Interviewer: The target is a GxxExxY protein from Hyphomicrobiales, with this sequence: MTLRLLHLRGLIETARLDLSTEKATQADIEALFTARLQPGSIIREARLSAADIPDFLVGDVVVEVKIGGSAAEILRQLDRYAQHDRVGSLLLVTNVPMRLPQAIRGKPAAVARLGVSWI

The starting design is a 92-residue minibinder: HQSLEEVIDELMDVFIEDKDFEFFLAFLLSEVAKEFLEEQMRGVRSEEGLEALLRLVERLAEKKGLAGVPGFIETMHRFLRKVFERLKRKRQ

Structure prediction before any mutation:
């Protein structure tokens, strides 16, 4: 776990996000990051390789949004991202009730759970 | 594996990156941030060790251009002393 990972998780978990589609959630997170973080710290659809394009890279933190889906497939995708030297840690943003190991390929990993703050 | 110096360096980076000062302070005072820093500071067992950490904050703040931010160093010192005192109470 790192402070940057905890800070980004806290930022997302306190935000009101449109969860109707994965694309709508991604757009709201982009707006949130743009409003709250310094210019240039955010790369949308960061190309780690031709096959590995996380939704965001914030510094060295991968941020991946999943609305629905298989926990096993999500974990395999994060594992692929974790192989890249540009990636220092991983934040999964999801409504899926799943857990991550504390580290993926030695890189800290955390979950921001969507829908928890809807009251 | 982060060293304590790397943790303090990262804390200052998060401060610089977050445009919302009130949210940063709320995050810093949260149980999540306190528990994380307690874990990182478990090796700080003496007043002398804490004083060395507080001097490290001064050096890193100067390096990052934060030494001139009103109250920044004092706030960090107060926060880290709070975490140290929580650790002392838990050791009793």
């Amino acid at each position: 776990m790192t402070l940057r990972l905890l800070h980004l998780r806290g930022l997302i978990e306190t935000a009101r996000l449109d969860l109707s589609t994965e694309k709508a959630t991604q757009a709201d997170i982009e707006a949130l990051f743009t409003a709250r973080l310094q210019p240039g710290s955010i790369i949308r659809e960061a190309r780690l390789s031709a096959a590995d394009i996380p939704d965001f890279l914030v510094g060295d933190v991968v941020v991946e949004v999943k609305i629905g889906g298989s926990a096993a497939e999500i974990l395999r995708q994060l594992d692929r991202y974790a192989q890249h030297d540009r990636v220092g840690s991983l934040l999964l943003v999801t409504n899926v009730p799943m857990r991550l190991p504390q580290a993926i390929r030695g890189k800290p990993a955390a979950v921001a759970r969507l829908g928890v703050s809807w009251i | 594996h982060q060293s304590l110096e790397e943790v303090i360096d990262e804390l200052m980076d998060v401060f610089i990156e977050d445009k919302d000062f009130e949210f940063f302070l709320a995050f810093l005072l949260s149980e999540v941030a306190k528990e994380f820093l307690e874990e990182q500071m478990r090796g700080v067992r003496s007043e002398e060790g804490l004083e060395a950490l507080l001097r490290l904050v001064e050096r890193l703040a100067e390096k990052k251009g934060l030494a001139g931010v009103p109250g920044f160093i004092e706030t960090m010192h107060r926060f880290l002393r709070k975490v140290f005192e929580r650790l002392k109470r838990k050791r009793q």

Where do they meet?

Designer: The binder covers the start of the target chain, around Leu3, Arg4, Leu6 and His7, and a neighbouring stretch from Thr34 to Ser41. All structures and outcomes here are computed rather than measured, with each effect judged by comparing predicted interfaces.

Interviewer: The first candidate is Phe27Leu. In the binder's second helix, Phe27 rests against target Leu3, Leu6 and His7. Which direction does the predicted affinity move?

Designer: Downward, and the candidate has no reliable placement on the target. Leucine is still hydrophobic, but it probably cannot cover those three residues as the broad aromatic ring does. The starting design remains the current lead.

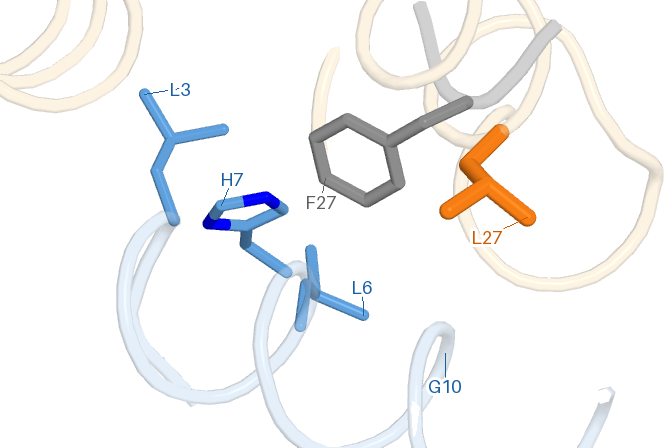
Phe27Leu, with the old side chain gray, the new one orange, and target Leu3, Leu6, His7 and Gly10 blue. Here and below, any dashes link polar atoms that lie close in one sampled model; the text counts only contacts that most of the models share.

Interviewer: Glu10, in the binder's first helix, touches target Leu3 and hydrogen-bonds to the backbone of Leu3 and Arg4. Does Glu10Trp show enhanced affinity in the predictions?

Designer: No, greatly diminished, with no convincing bound arrangement. A carboxylate suits the exposed backbone NH groups at the start of a helix. Tryptophan cannot accept those hydrogen bonds, and its bulk may also get in the way. Glu10 stays.

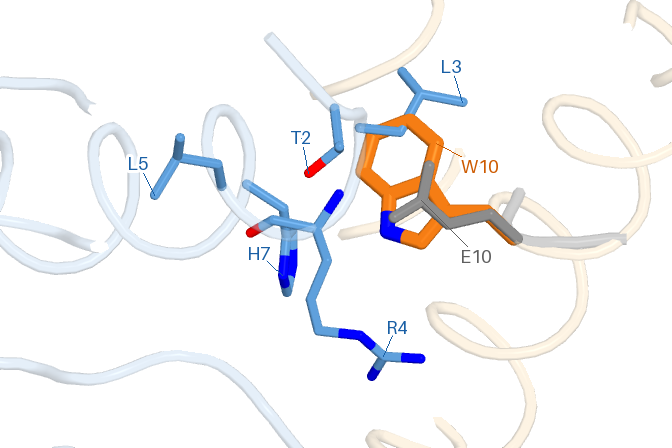
Glu10Trp laid onto the earlier design's pose, beside target Thr2, Leu3, Arg4 and His7.

Interviewer: The binder's loop residue Lys19 hydrogen-bonds to the target backbone at Thr34, Arg36 and Leu37, and lies along Arg36 through Gln38. Is Lys19Trp likely to harm binding?

Designer: Yes, it is predicted to be very harmful, and the complex becomes uncertain. Lysine offers a slender, flexible chain ending in an amine that can reach backbone carbonyls. A rigid indole presumably cannot follow that path, so Lys19 is kept.

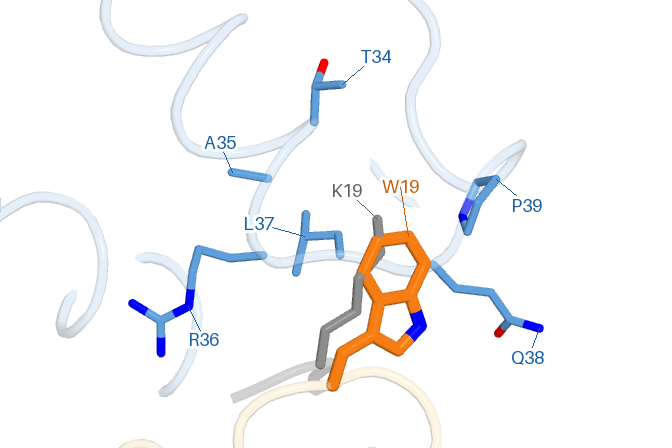
Lys19Trp beside the target stretch from Thr34 to Pro39.

Interviewer: Phe23, in the binder's second helix, contacts the target's Leu11, Thr14 and Arg36. Would Phe23Thr be a step backward?

Designer: No, a large predicted step forward, and it becomes the current lead. Thr23 both touches target Arg36 and hydrogen-bonds to it. Binder Asp18 and Lys19 gain backbone hydrogen bonds to target Gln38, and binder Glu17 reaches target Ser41. Some contacts go, including the salt bridge from binder Asp20 to Arg36 and Lys19's hydrogen bond to target Leu37. The smaller, polar side chain may let the whole loop settle more favorably.

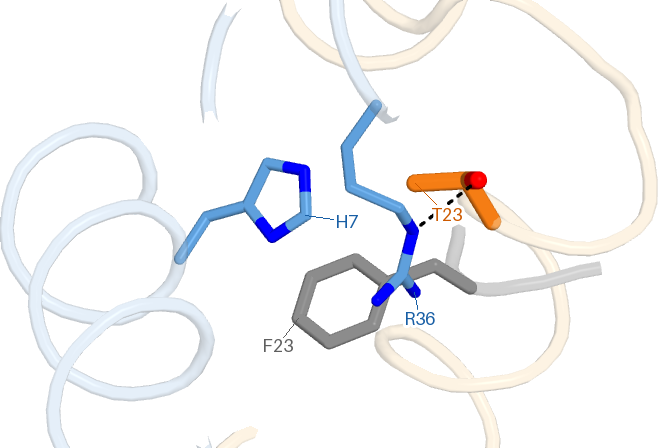
Phe23Thr near target His7 and Arg36, with the old binder laid onto the new pose.

Interviewer: With Thr23 in place, binder Phe27 still sits against target Leu3, Leu6 and His7. Assuming Phe27Leu were built on this version, would it beat the current lead?

Designer: Probably not; it is predicted to fall far short, again without a dependable binding position. The change at position 23 apparently does nothing to make the ring dispensable.

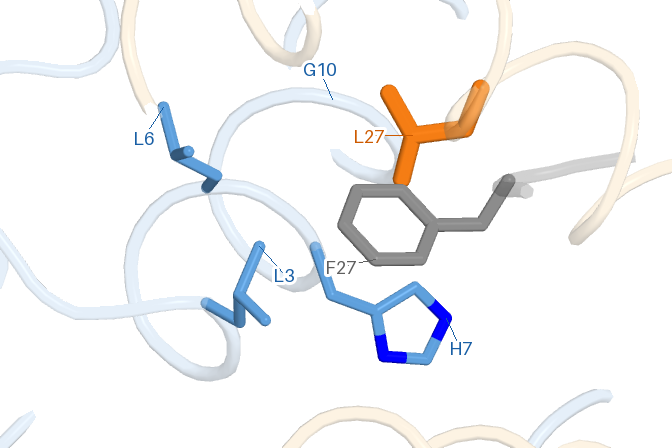
Phe27Leu with target Leu3, Leu6, His7 and Gly10.

Interviewer: Phe36, in the binder's third helix, covers target Thr2, Leu3 and Leu6. Which way does the computed affinity move with Phe36Val?

Designer: Sharply downward, leaving no trustworthy contacts to describe. Valine is short and branches close to the backbone, so it likely cannot reach across to the two target leucines. The current lead keeps Phe36.

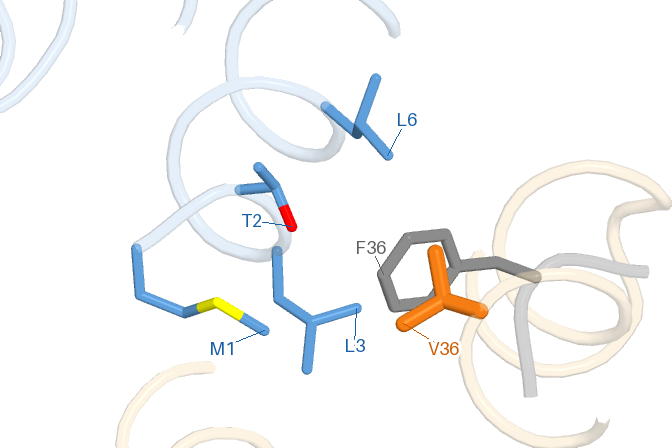
Phe36Val with target Met1, Thr2, Leu3 and Leu6.

Interviewer: Phe27Ser puts a small polar group where the binder's ring meets target Leu3, Leu6 and His7. Is the modelled affinity enhanced over the current lead?

Designer: No, much diminished, and no clear docking emerges. Serine would leave most of the ring's space empty and offer a hydroxyl to leucines, which plausibly costs the hydrophobic packing there. Phe27 stays.

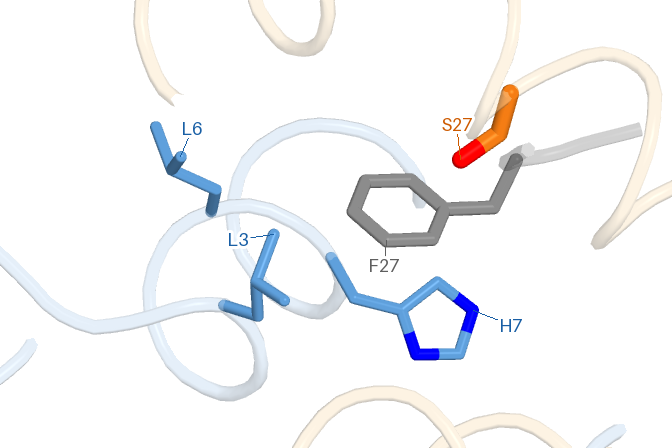
Phe27Ser with target Leu3, Leu6 and His7.

Interviewer: Ile16, late in the binder's first helix, only grazes target Gln38 in the current lead. Is Ile16Pro likely to be harmful?

Designer: Yes, severely so in the prediction, which cannot place the binder with any certainty. So slight a contact hardly explains that. Proline lacks the backbone NH a helix needs, so it may distort the turn leading into binder residues 17 to 19, which do engage the target. Ile16 is retained.

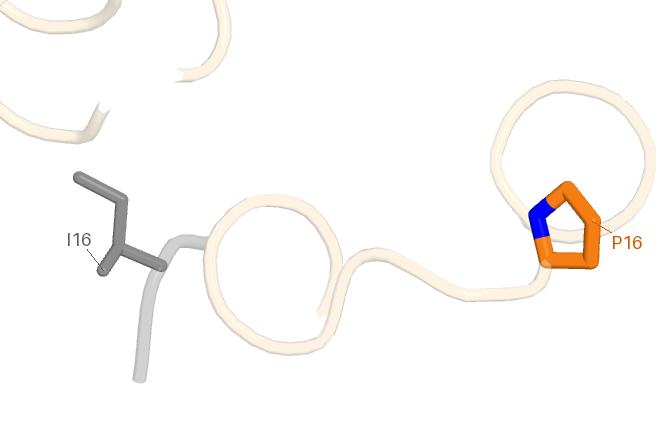
Ile16Pro laid onto the earlier design's pose, with no target residue close enough to be drawn.

Interviewer: The binder's own Leu11, also in the first helix, leans on target Leu3. Would Leu11Lys be a step backward?

Designer: Yes, predicted binding worsens greatly, and there is no well-defined complex. Target Leu3 is surrounded by the binder's Leu11, Phe27 and Phe36, and bringing a charge into that oily cluster is probably costly. The mutation is dropped.

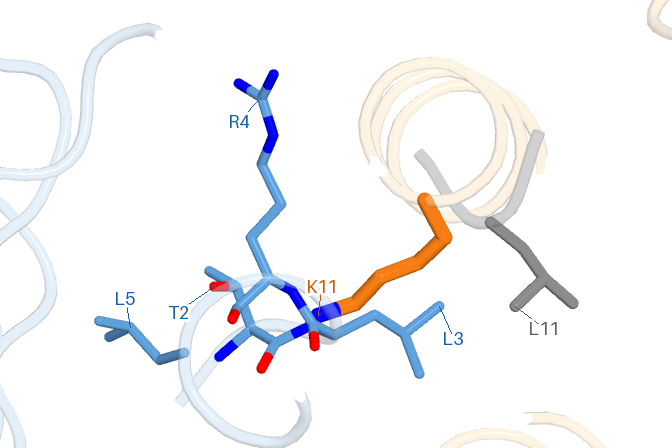
Leu11Lys laid onto the earlier design's pose, near target Thr2, Leu3, Arg4 and Leu5.

Interviewer: Gln2, in the loop at the start of the binder, just brushes target Thr2. If Gln2Arg were built, would it beat the current lead at binding?

Designer: Most likely yes, according to the prediction, so Arg2 joins Thr23 in the current lead. The arginine makes equally little contact with Thr2, and the only addition is binder Val14 meeting target Leu3. The contacts don't really explain this gain.

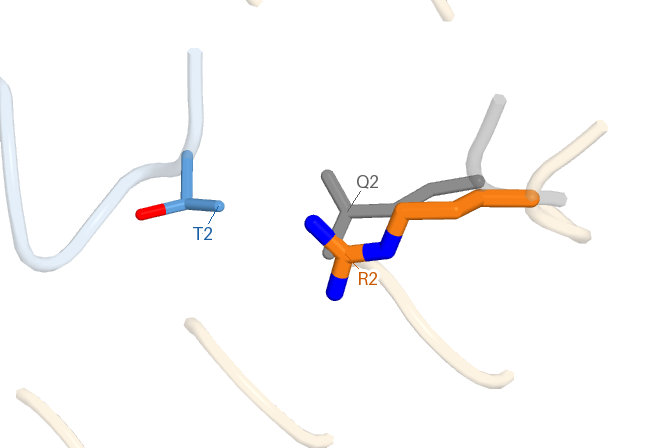
Gln2Arg near target Thr2.

Interviewer: Ala33, in the binder's third helix, has no consistent contact with the target. Where does the expected affinity go with Ala33Leu?

Designer: Far downward, and the binder's position becomes unclear. There is no target contact to lose, so the cause is uncertain. Leucine may crowd the binder's own helices or the cluster around target Leu3. Ala33 stays.

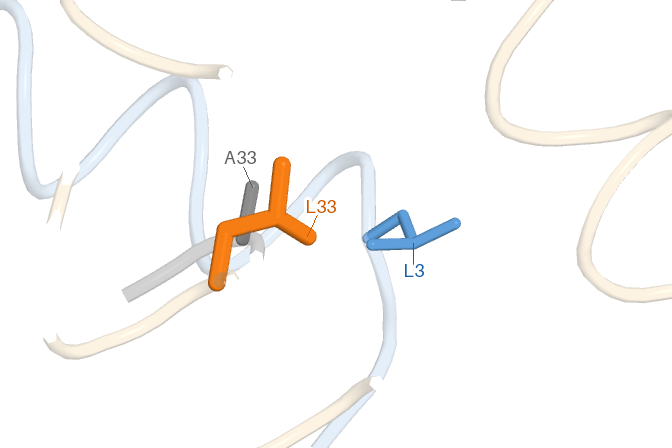
Ala33Leu near target Leu3.

Interviewer: Binder Thr23 touches target Arg36 and hydrogen-bonds to it. Does Thr23Asp show enhanced affinity over the current lead?

Designer: No, the predicted affinity is greatly diminished, even though Asp23 keeps touching Arg36 and forms a salt bridge with it. Meanwhile, binder Lys19 trades its backbone hydrogen bond to target Gln38 for simple packing. Perhaps the salt bridge fails to repay the cost of stripping water from a carboxylate, or the loop shifts unfavorably. Threonine, both small and neutral, is kept.

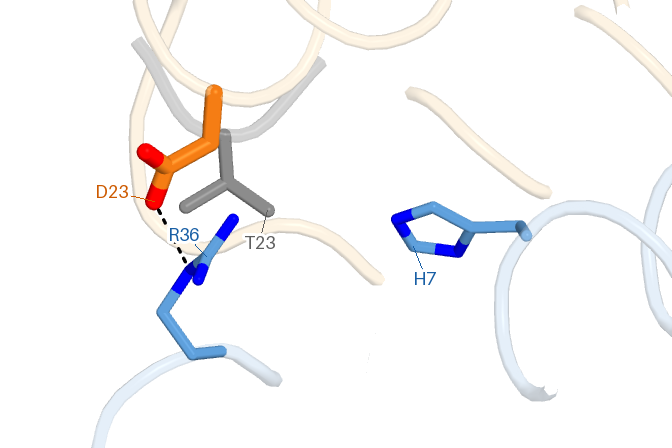
Thr23Asp with target His7 and Arg36.

Interviewer: Binder Glu10 now lies against target Thr2 and Leu3, hydrogen-bonding to Thr2 and the backbone of Leu3 and Arg4. Is Glu10Asp likely to harm binding?

Designer: Yes, the computed loss is large, with no credible bound structure. Aspartate has the same charge but is one carbon shorter. Taken with the tryptophan result, this suggests the site needs a carboxylate at glutamate's reach, and Glu10 remains.

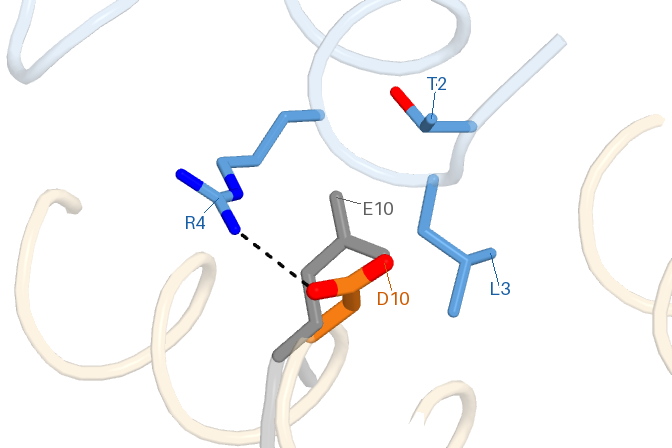
Glu10Asp with target Thr2, Leu3 and Arg4.

Interviewer: Now that the current lead carries Arg2, would Phe27Ser be a step backward? The binder's ring still meets target Leu3, Leu6 and His7.

Designer: Yes, modelled binding again worsens greatly, and the docking is unresolved. Arg2 seems unable to compensate for uncovering that patch, so the phenylalanine stays.

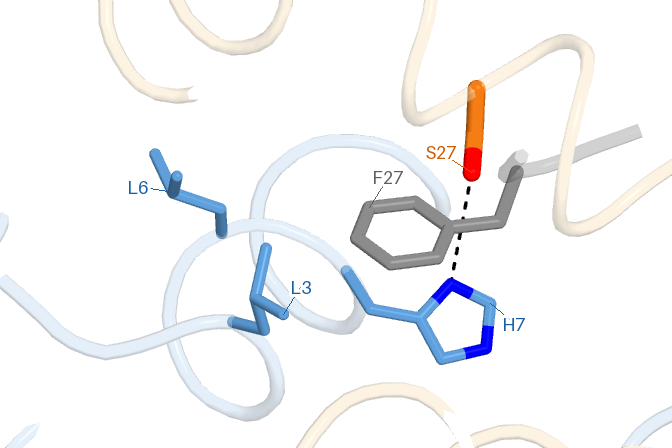
Phe27Ser facing target Leu3, Leu6 and His7.

Interviewer: The binder's loop residue Asp18 touches target His7 and hydrogen-bonds to it, while its backbone bonds to target Gln38. Assuming Asp18Ala were built, would it beat the current lead?

Designer: Most likely yes; it is predicted to bind better and becomes the current lead. Ala18 gives up His7 but keeps the backbone bond to Gln38. Binder Lys19 gains contact with target Ala35, and binder Phe36 with target Met1. The aspartate may cost more in crowding or lost hydration than its hydrogen bond returns.

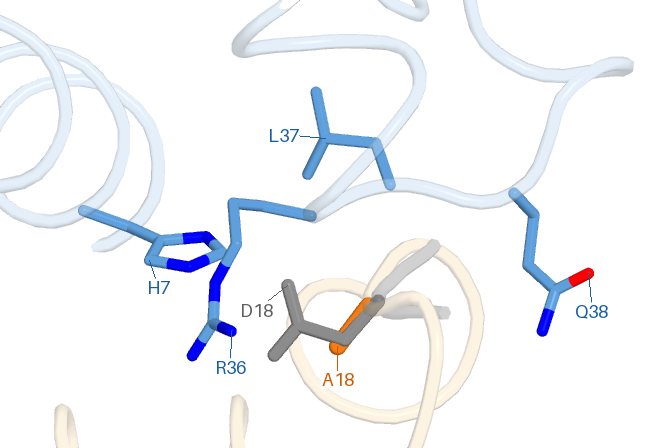
Asp18Ala with target His7, Arg36, Leu37 and Gln38.

Interviewer: Binder Ala18 holds just that backbone bond to target Gln38. Which direction does the predicted affinity move with Ala18Leu?

Designer: Steeply downward, so Ala18 stays. Leu18 keeps the bond and restores contact with target His7. However, binder Lys19 loses target Ala35 and swaps its backbone bond to Gln38 for packing, while binder Thr23 no longer nestles against target Arg36. Both aspartate and leucine reach His7 and both trail alanine, suggesting that a larger side chain here hinders the loop's fit.

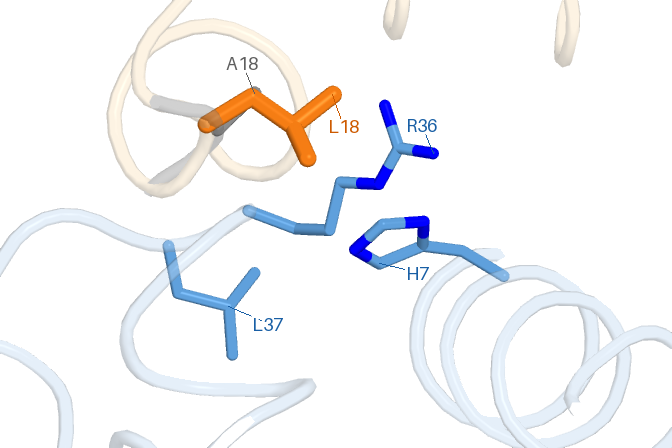
Ala18Leu with target His7, Arg36 and Leu37.

Interviewer: Which candidate ranks best overall?

Designer: The one combining Gln2Arg, Asp18Ala and Phe23Thr, which is predicted to bind far better than the start and has a confidently modelled interface. Its sequence is: HRSLEEVIDELMDVFIEAKDFETFLAFLLSEVAKEFLEEQMRGVRSEEGLEALLRLVERLAEKKGLAGVPGFIETMHRFLRKVFERLKRKRQ

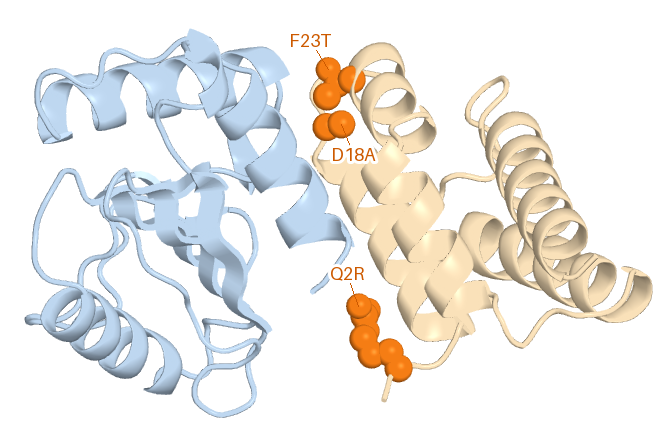
The whole final complex, with the target pale blue, the binder pale orange, and the side chains that differ from the start as orange spheres.

Interviewer: What does this target want from a binder?

Designer: The predictions favor a hydrophobic cover over target Leu3 and Leu6, built from phenylalanines at binder positions 27 and 36, with Leu11, Val14 and Leu37 alongside. They favor glutamate at binder position 10, long enough to reach the backbone where the target's first helix begins.

Along target Thr34 to Gln38, they favor backbone hydrogen bonds with binder residues 17 to 19, using a small alanine at 18 and a flexible lysine at 19. Binder Glu17 also pairs with target Arg4, and a neutral threonine at binder position 23 suits target Arg36. Arginine at binder position 2 helps for unclear reasons.

In the binder, they disfavor shrinking either of those aromatic residues, charge at 11, proline at 16, aspartate at 10 or 23, and bulk at 10, 18, 19, 23 or 33. An added salt bridge or contact can accompany weaker predicted binding, so each is best weighed against what its neighbours lose.